# Fitting a nanobody to a bacterial BolA protein

A site where helices lie beside an exposed strand poses a mixed chemical problem. The strand offers backbone hydrogen bonds that demand close alignment, while the helices present both greasy and charged side chains. A binder has to accommodate all of them at once. Here the target is a bacterial BolA family transcriptional regulator, and the binder is a nanobody.

Target sequence: MKILEKIENLLRNHLDIEYIKIEDESYKHAGHKQNQNAGGHFKAVIISKSFNNLSLIDRHRLVYESLGNLIGKDIHAFSMKTISEKENNNG

Starting nanobody: QVQLQESGGGLVQAGGSLRLSCAASGSISNIYQQGWYRQAPGKQRELVAAITRRGGTDYANSVKGRFTISRDNAANTVYLQMNSLKPEDTAVYYCNVIIVLSPQELVGYWGQGTQVTVSS

The predicted pose of the binder on its target:
Amino acid sequence: MKILEKIENLLRNHLDIEYIKIEDESYKHAGHKQNQNAGGHFKAVIISKSFNNLSLIDRHRLVYESLGNLIGKDIHAFSMKTISEKENNNG
Amino acid sequence: QVQLQESGGGLVQAGGSLRLSCAASGSISNIYQQGWYRQAPGKQRELVAAITRRGGTDYANSVKGRFTISRDNAANTVYLQMNSLKPEDTAVYYCNVIIVLSPQELVGYWGQGTQVTVSS
């Protein structure tokens, strides 16, 4: 299973996702991946009911908890916009 | 961009203490928050402690009163002092740095983790 599919599957298993788009941006940070912090760089836009009533930082924490053991191994950096269902409906 | 190196993990008996360090290097600006997460085998990763740019702290209920997060801004290093350790604290501990890219976009950087094992 490709890493992007693993990430999406984990997030959908733990969050109520309305929309998700994930890009692998590792090419923008090319270097010696076998060196320290060799995991990939990813960027996501996530719209979810699970973010309702959560602060920006708490939404990020929830995503990190959902990604589990990928963090620190397959994922070195994870950039994201986290949009609640309420925010998406209002604008 | 940002590289993180954890250190200070190891094996300790219950009731003992350890001090974890996380040194950050690279292009470090616009820090939103720094912290520690942990993950035990078969469990979800959980927040342990966090410290904001302005120095506010947040702790998981299970570690309050026993763990203290602190920061040395000159050294770009965050510490986790872990006292009164219990076997339940056994986990891989991960350093995390969160940086603001834009008003609605944050990026989290993660270290590879350091093992803490607390024996009974």

All structures and effects described here come from computational predictions of the interface, not from measurements. Numbering is sequential along each chain and follows no antibody scheme. Replacements are always in the nanobody, and the residues they touch belong to the target. Each design is compared with the parent, the best design so far.

At the start, the nanobody's CDR3 loop pairs with the target strand at F78 and M80. Framework residue W110 rests against target Y64 and I71, while CDR1 and CDR2 reach the helix bearing I57 and R61.

## L106Y and G108L

In CDR3, L106 lies against target L56 and H60 and makes a backbone hydrogen bond with M80; G108 bonds through its backbone to Y64 and F78. Predicted binding is greatly reduced. The complex cannot be modelled with confidence, so new contacts are unknown. Enlarging both strand-pairing residues may crowd the interface.

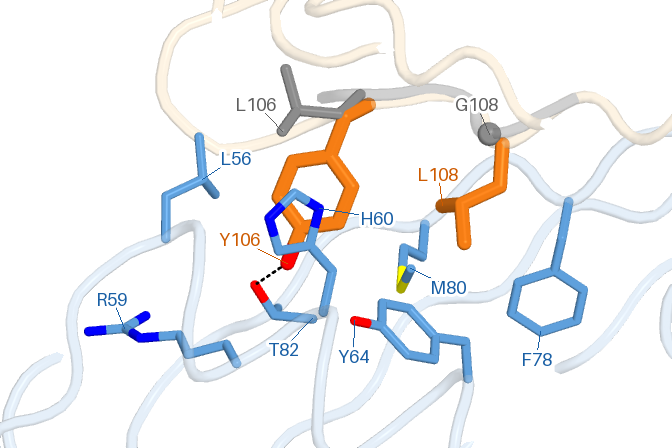
L106Y and G108L near target L56, H60, Y64, F78 and M80, with old side chains gray, new ones orange and target residues blue. Dashes in these pictures mark polar contacts in a single prediction; the discussion ignores those that don't recur across predictions.

## Y32T and I98L

Y32 in CDR1 contacts target I57, and I98 in CDR3 grazes I57 and Y64. Predicted binding is essentially unchanged. T32 nearly loses I57, while L98 sits more firmly against I57 and Y64, so loss and gain may cancel. The parent stays.

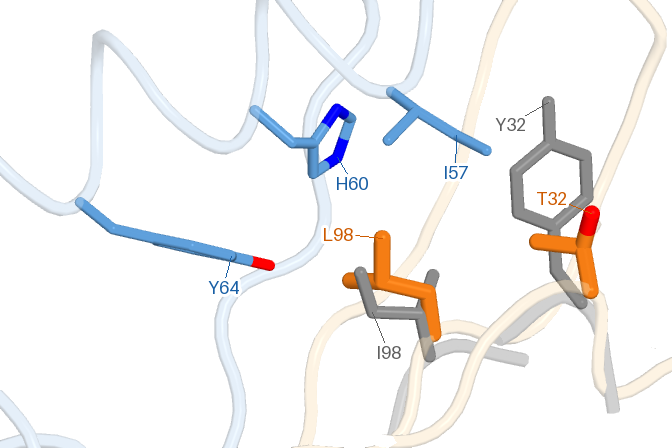
Y32T and I98L with target I57, H60 and Y64.

## G108I

G108 has no side chain and holds target Y64 and F78 by backbone bonds. With isoleucine, the nanobody is predicted to bind more weakly. I108 keeps the F78 bond and reaches M80, but the Y64 bond disappears, as do the links from nanobody Q33 and D58 to target R61. The added bulk probably shifts the nanobody against the helix.

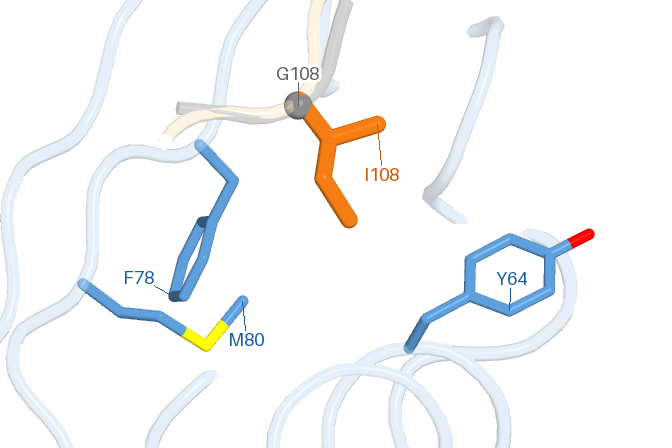
G108I beside target Y64, F78 and M80.

## Q33R

Q33 in CDR1 touches target I57 and hydrogen-bonds to R61. Predicted binding is reduced. R33 retains the I57 contact but brings a positive charge close to R61, likely exchanging a hydrogen bond for repulsion.

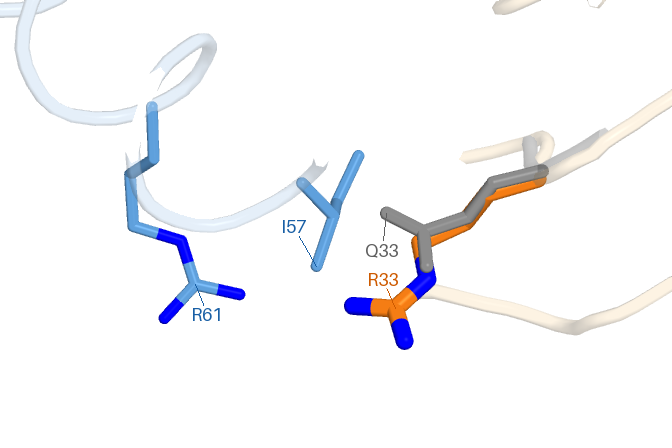
Q33R next to target I57 and R61.

## L106F

L106 meets target L56 and H60 while its backbone pairs with M80. This design is predicted to bind more weakly. F106 keeps all those partners, so the contacts alone do not explain the decline. The ring may be too large for the space.

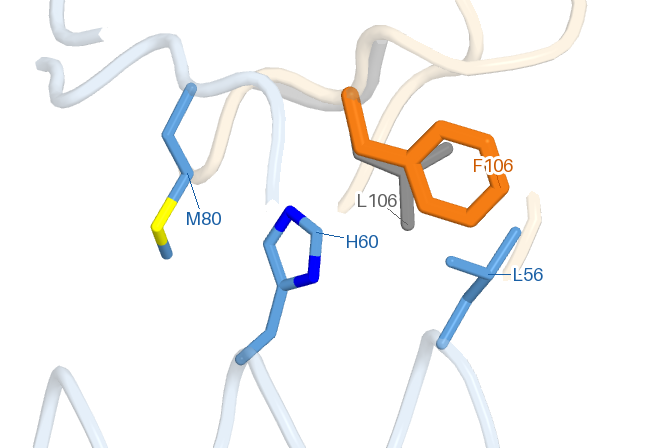
L106F among target L56, H60 and M80.

## I98L and G108F

I98 lightly brushes target I57 and Y64, and G108 bonds to Y64 and F78. The pair leaves predicted binding about the same. L98 only skims I57, but F108 nestles among V63, Y64, I71, F78 and M80. That hydrophobic burial may offset the lost Y64 bond and the lost links from nanobody Q33 and D58 to target R61. Neither replacement is kept.

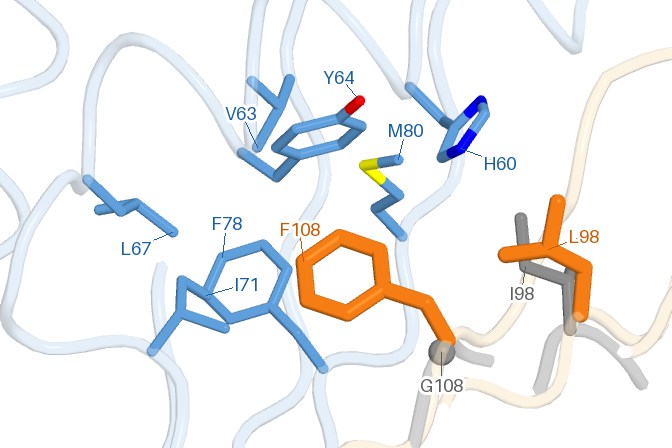
I98L and G108F with target H60, V63, Y64, I71, F78 and M80.

## L106Y and V107A

L106 contacts target L56, H60 and M80, and its neighbor V107 lies over S79. Predicted binding is reduced. Both new residues retain these partners, although nanobody Q33 loses its bond to target R61. Either a bulkier 106 or a smaller 107 could be responsible.

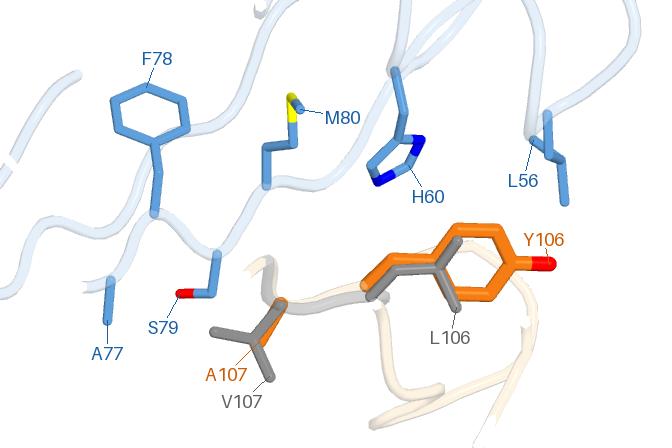
L106Y and V107A near target L56, H60, S79 and M80.

## N96P and G108M

N96, at the base of CDR3, only just reaches target Y64, to which G108 also bonds alongside F78. The design is predicted to bind far more weakly, and no reliable binding arrangement emerges. Proline lacks a backbone NH and could distort the loop's base, while methionine adds bulk, but their effects cannot be separated.

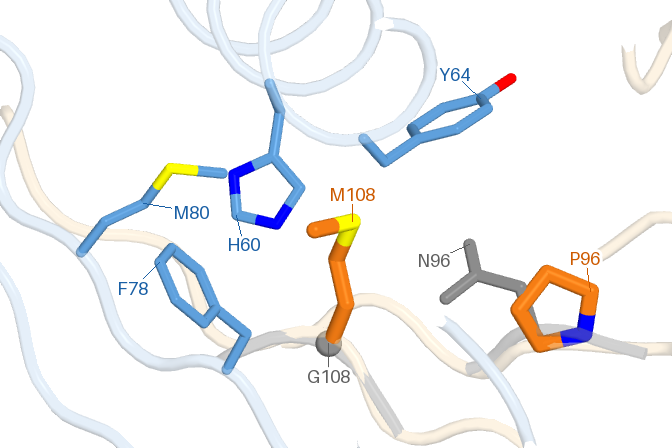
N96P and G108M near target H60, Y64, F78 and M80.

## I98F

I98 makes only glancing contact with target I57 and Y64. Phenylalanine reduces predicted binding. The modelled complex is too uncertain to assign contacts; perhaps this parent leaves no room for the ring.

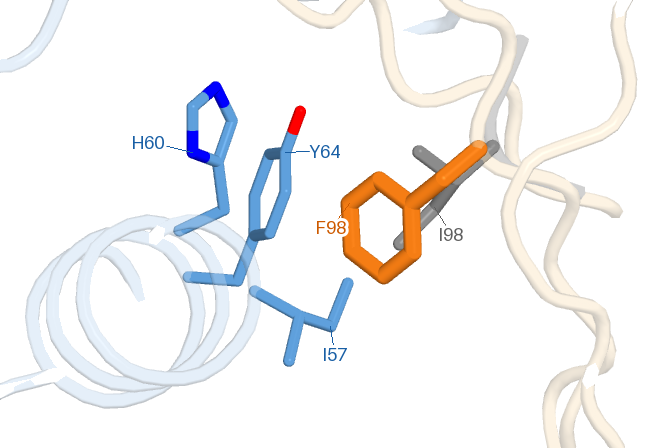
I98F near target I57, H60 and Y64.

## D58E and P103D

D58 in CDR2 forms a salt bridge with target R61, and P103 in CDR3 grazes L56. Predicted binding is improved, and this design becomes the parent. E58 keeps the salt bridge, while D103 lies at the fringe of K81. Nanobody Y37 and Q39 gain hydrogen bonds to target R61 and N69, respectively. Glutamate's longer reach may suit R61, though removing the proline could also matter.

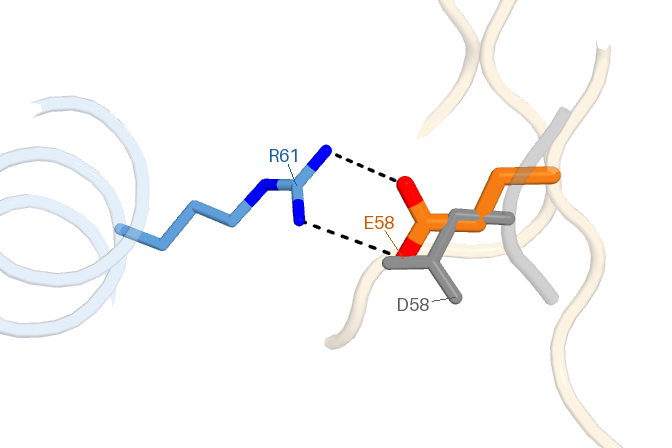
D58E facing target R61.

## Q104R and L106N

In the new parent, Q104 of CDR3 hydrogen-bonds to target E87, while L106 still contacts L56, H60 and M80. A large reduction in predicted binding follows. R104 loses E87 and only brushes M80 and K81; N106 keeps H60 and M80 but loses L56. A positive charge near K81 and a polar amide near L56 are both plausible costs.

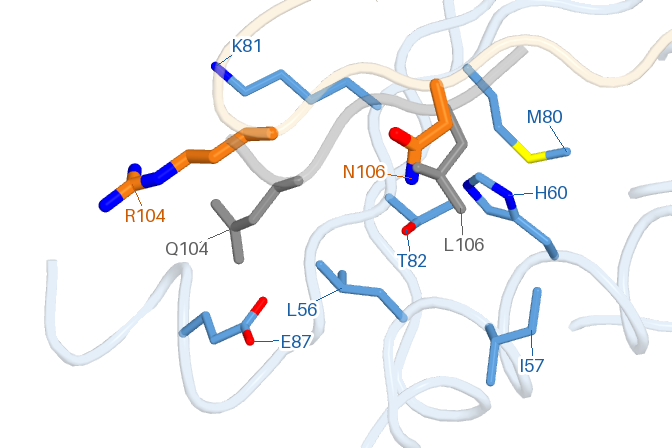
Q104R and L106N with target L56, H60, M80, K81 and E87.

## E58K and Q104P

E58 pairs with target R61, and Q104 bonds to E87. This combination is predicted to bind more weakly. K58 puts like charges together where the salt bridge stood, and P104 trades the E87 bond for contact with L56. Repulsion is a likely contributor, although proline may also disturb the loop.

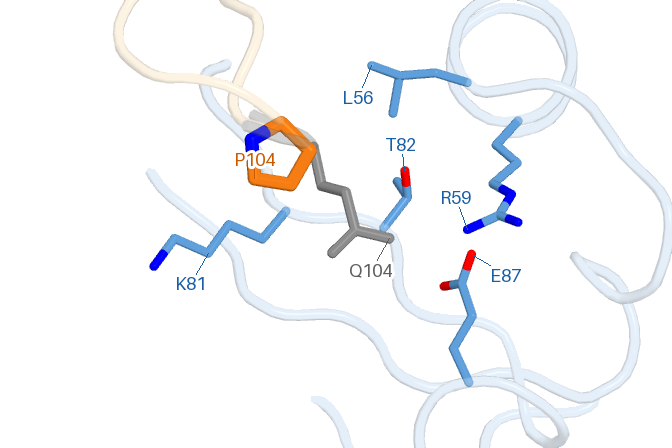
Q104P near target L56, K81, T82 and E87.

## L106I

L106 sits against target L56 and H60, with its backbone bonded to M80. Its isomer isoleucine reduces predicted binding. I106 retains those contacts, while nanobody Y37 loses its bond to target R61. The cause is unclear, but branching next to the backbone may fit poorly here.

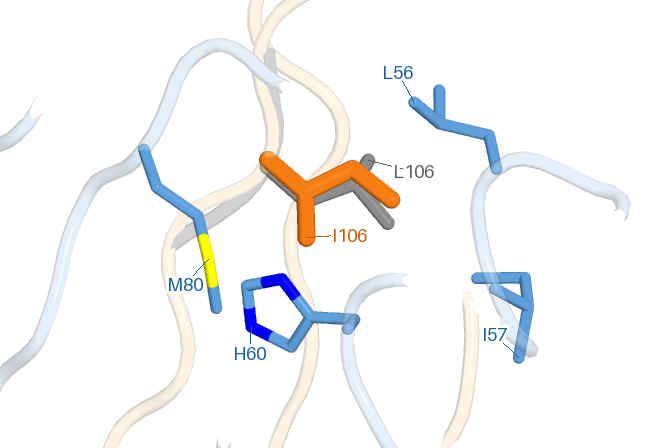
L106I among target L56, I57, H60 and M80.

## L106Y

Tyrosine alone now replaces the leucine that contacts target L56, H60 and M80. Predicted binding is reduced. Y106 keeps the same partners, and the bond from nanobody Y37 to target R61 is lost. As with phenylalanine, a ring seems to add bulk without finding new partners.

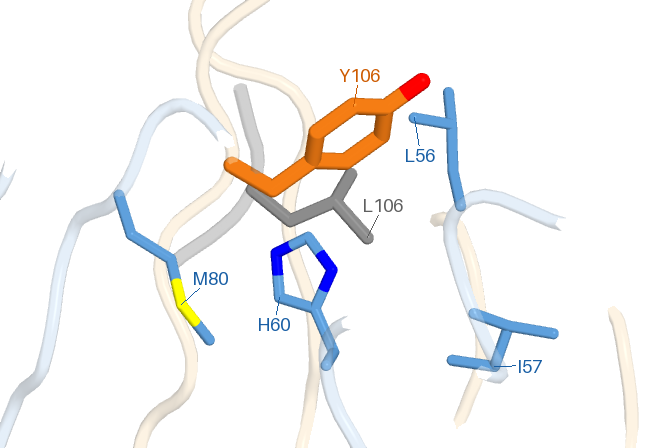
L106Y among target L56, I57, H60 and M80.

## L106A

Alanine shortens the side chain facing target L56 and H60, at the position that pairs with M80. The design is predicted to bind more tightly and becomes the parent. A106 preserves all these contacts, and nanobody I98, V100 and Q104 settle against target I57, L56 and K81, respectively. A small side chain probably lets the loop sit closer. The bond from nanobody Y37 to target R61 disappears here too, so its loss alone is a poor explanation for the preceding declines.

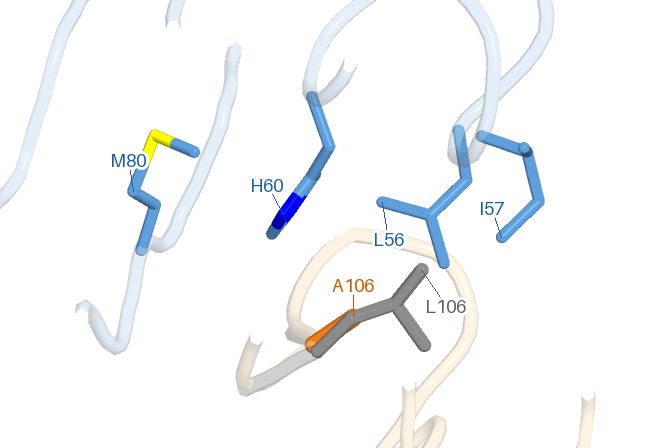
L106A among target L56, I57, H60 and M80.

## Q104D

Q104 now lies along target K81 and bonds to E87 and, through its backbone, to T82. Predicted binding is about unchanged. D104 keeps K81 and the backbone pairing with T82 but gives up E87, suggesting that this side-chain bond is dispensable. The parent retains glutamine.

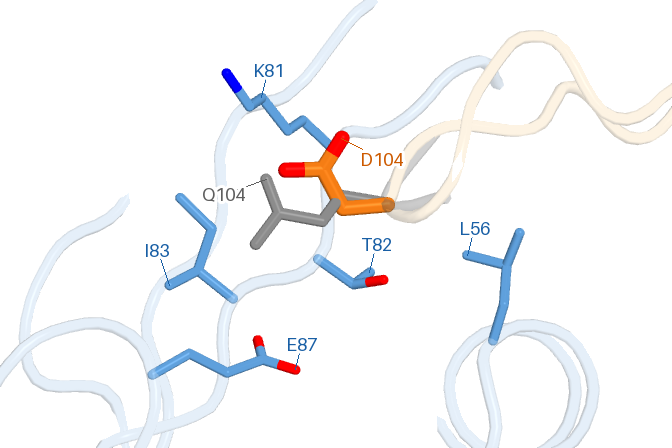
Q104D beside target K81, T82 and E87.

## Q104E and E105M

Q104 engages target K81, T82 and E87, while E105 rests against M80 and K81. Together the replacements reduce predicted binding. E104 gains a salt bridge with K81 but loses E87, and M105 contacts K43 in place of M80 and K81. Removing the acid at 105, near these lysines, may outweigh the new bridge, though neither replacement is tested alone.

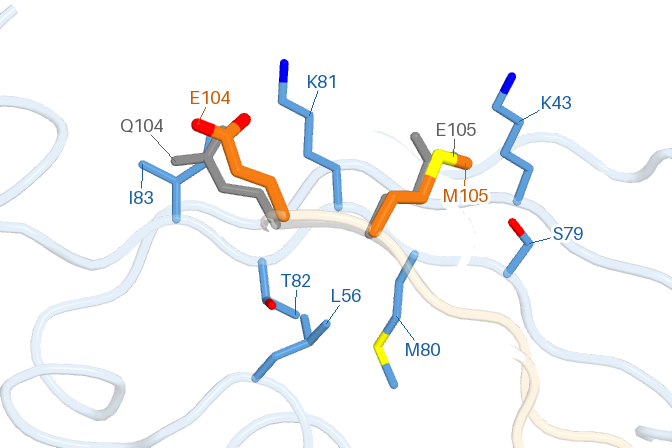
Q104E and E105M near target K43, M80, K81 and T82.

## I98F and L101Y

In this parent I98 contacts target I57, and L101, also in CDR3, skims S79. The nanobody is predicted to bind more tightly, and both replacements are kept. F98 spreads across L56, I57 and H60, while Y101 remains marginal at S79. Nanobody Y37 regains its bond to target R61.

The contacts point toward F98, yet I98F alone reduced predicted binding in the starting design. A106, which faces the same target residues L56 and H60, may have made room for the ring. Contributions from Y101, E58 or D103 cannot be excluded.

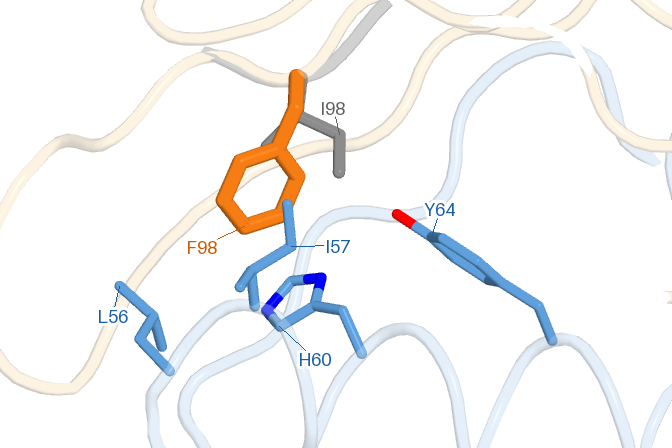
I98F against target L56, I57 and H60.

## The best design

The best design carries D58E, I98F, L101Y, P103D and L106A. It is predicted to bind far more tightly than the starting nanobody, and its interface is modelled with confidence.

Final nanobody: QVQLQESGGGLVQAGGSLRLSCAASGSISNIYQQGWYRQAPGKQRELVAAITRRGGTEYANSVKGRFTISRDNAANTVYLQMNSLKPEDTAVYYCNVFIVYSDQEAVGYWGQGTQVTVSS

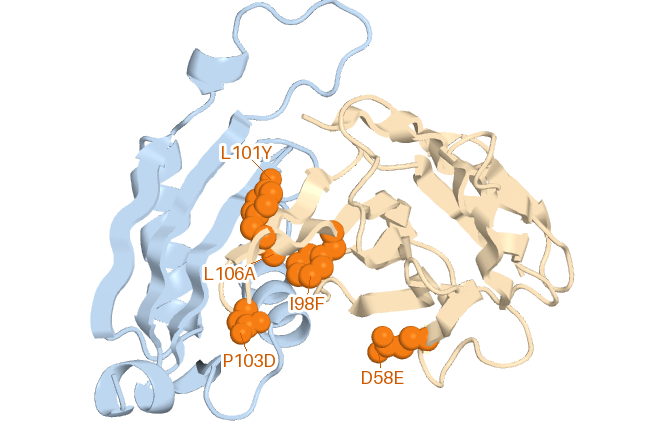
The whole final complex, with the target pale blue, the nanobody pale orange and side chains that differ from the start as orange spheres.

## What this target wants

The predictions favor a CDR3 whose backbone pairs with target F78, M80 and T82 through positions 108, 106 and 104, flanked by framework W110 against target Y64 and I71. Position 106 does best with alanine; aromatic residues and isoleucine fare worse than leucine. With alanine present, the best design covers target L56, I57 and H60 with phenylalanine at 98. Glycine is the safest choice at 108, where larger residues at best break even.

Around target R61, the predictions favor an acid at nanobody position 58 and hydrogen-bonding partners at 33 and 37, with no positive charge at 33 or 58. Position 104 accepts glutamine or aspartate, and glutamate at 105 appears worth keeping near the target's lysines. Above all, they argue against adding bulk to the strand-pairing positions merely to gain contact area.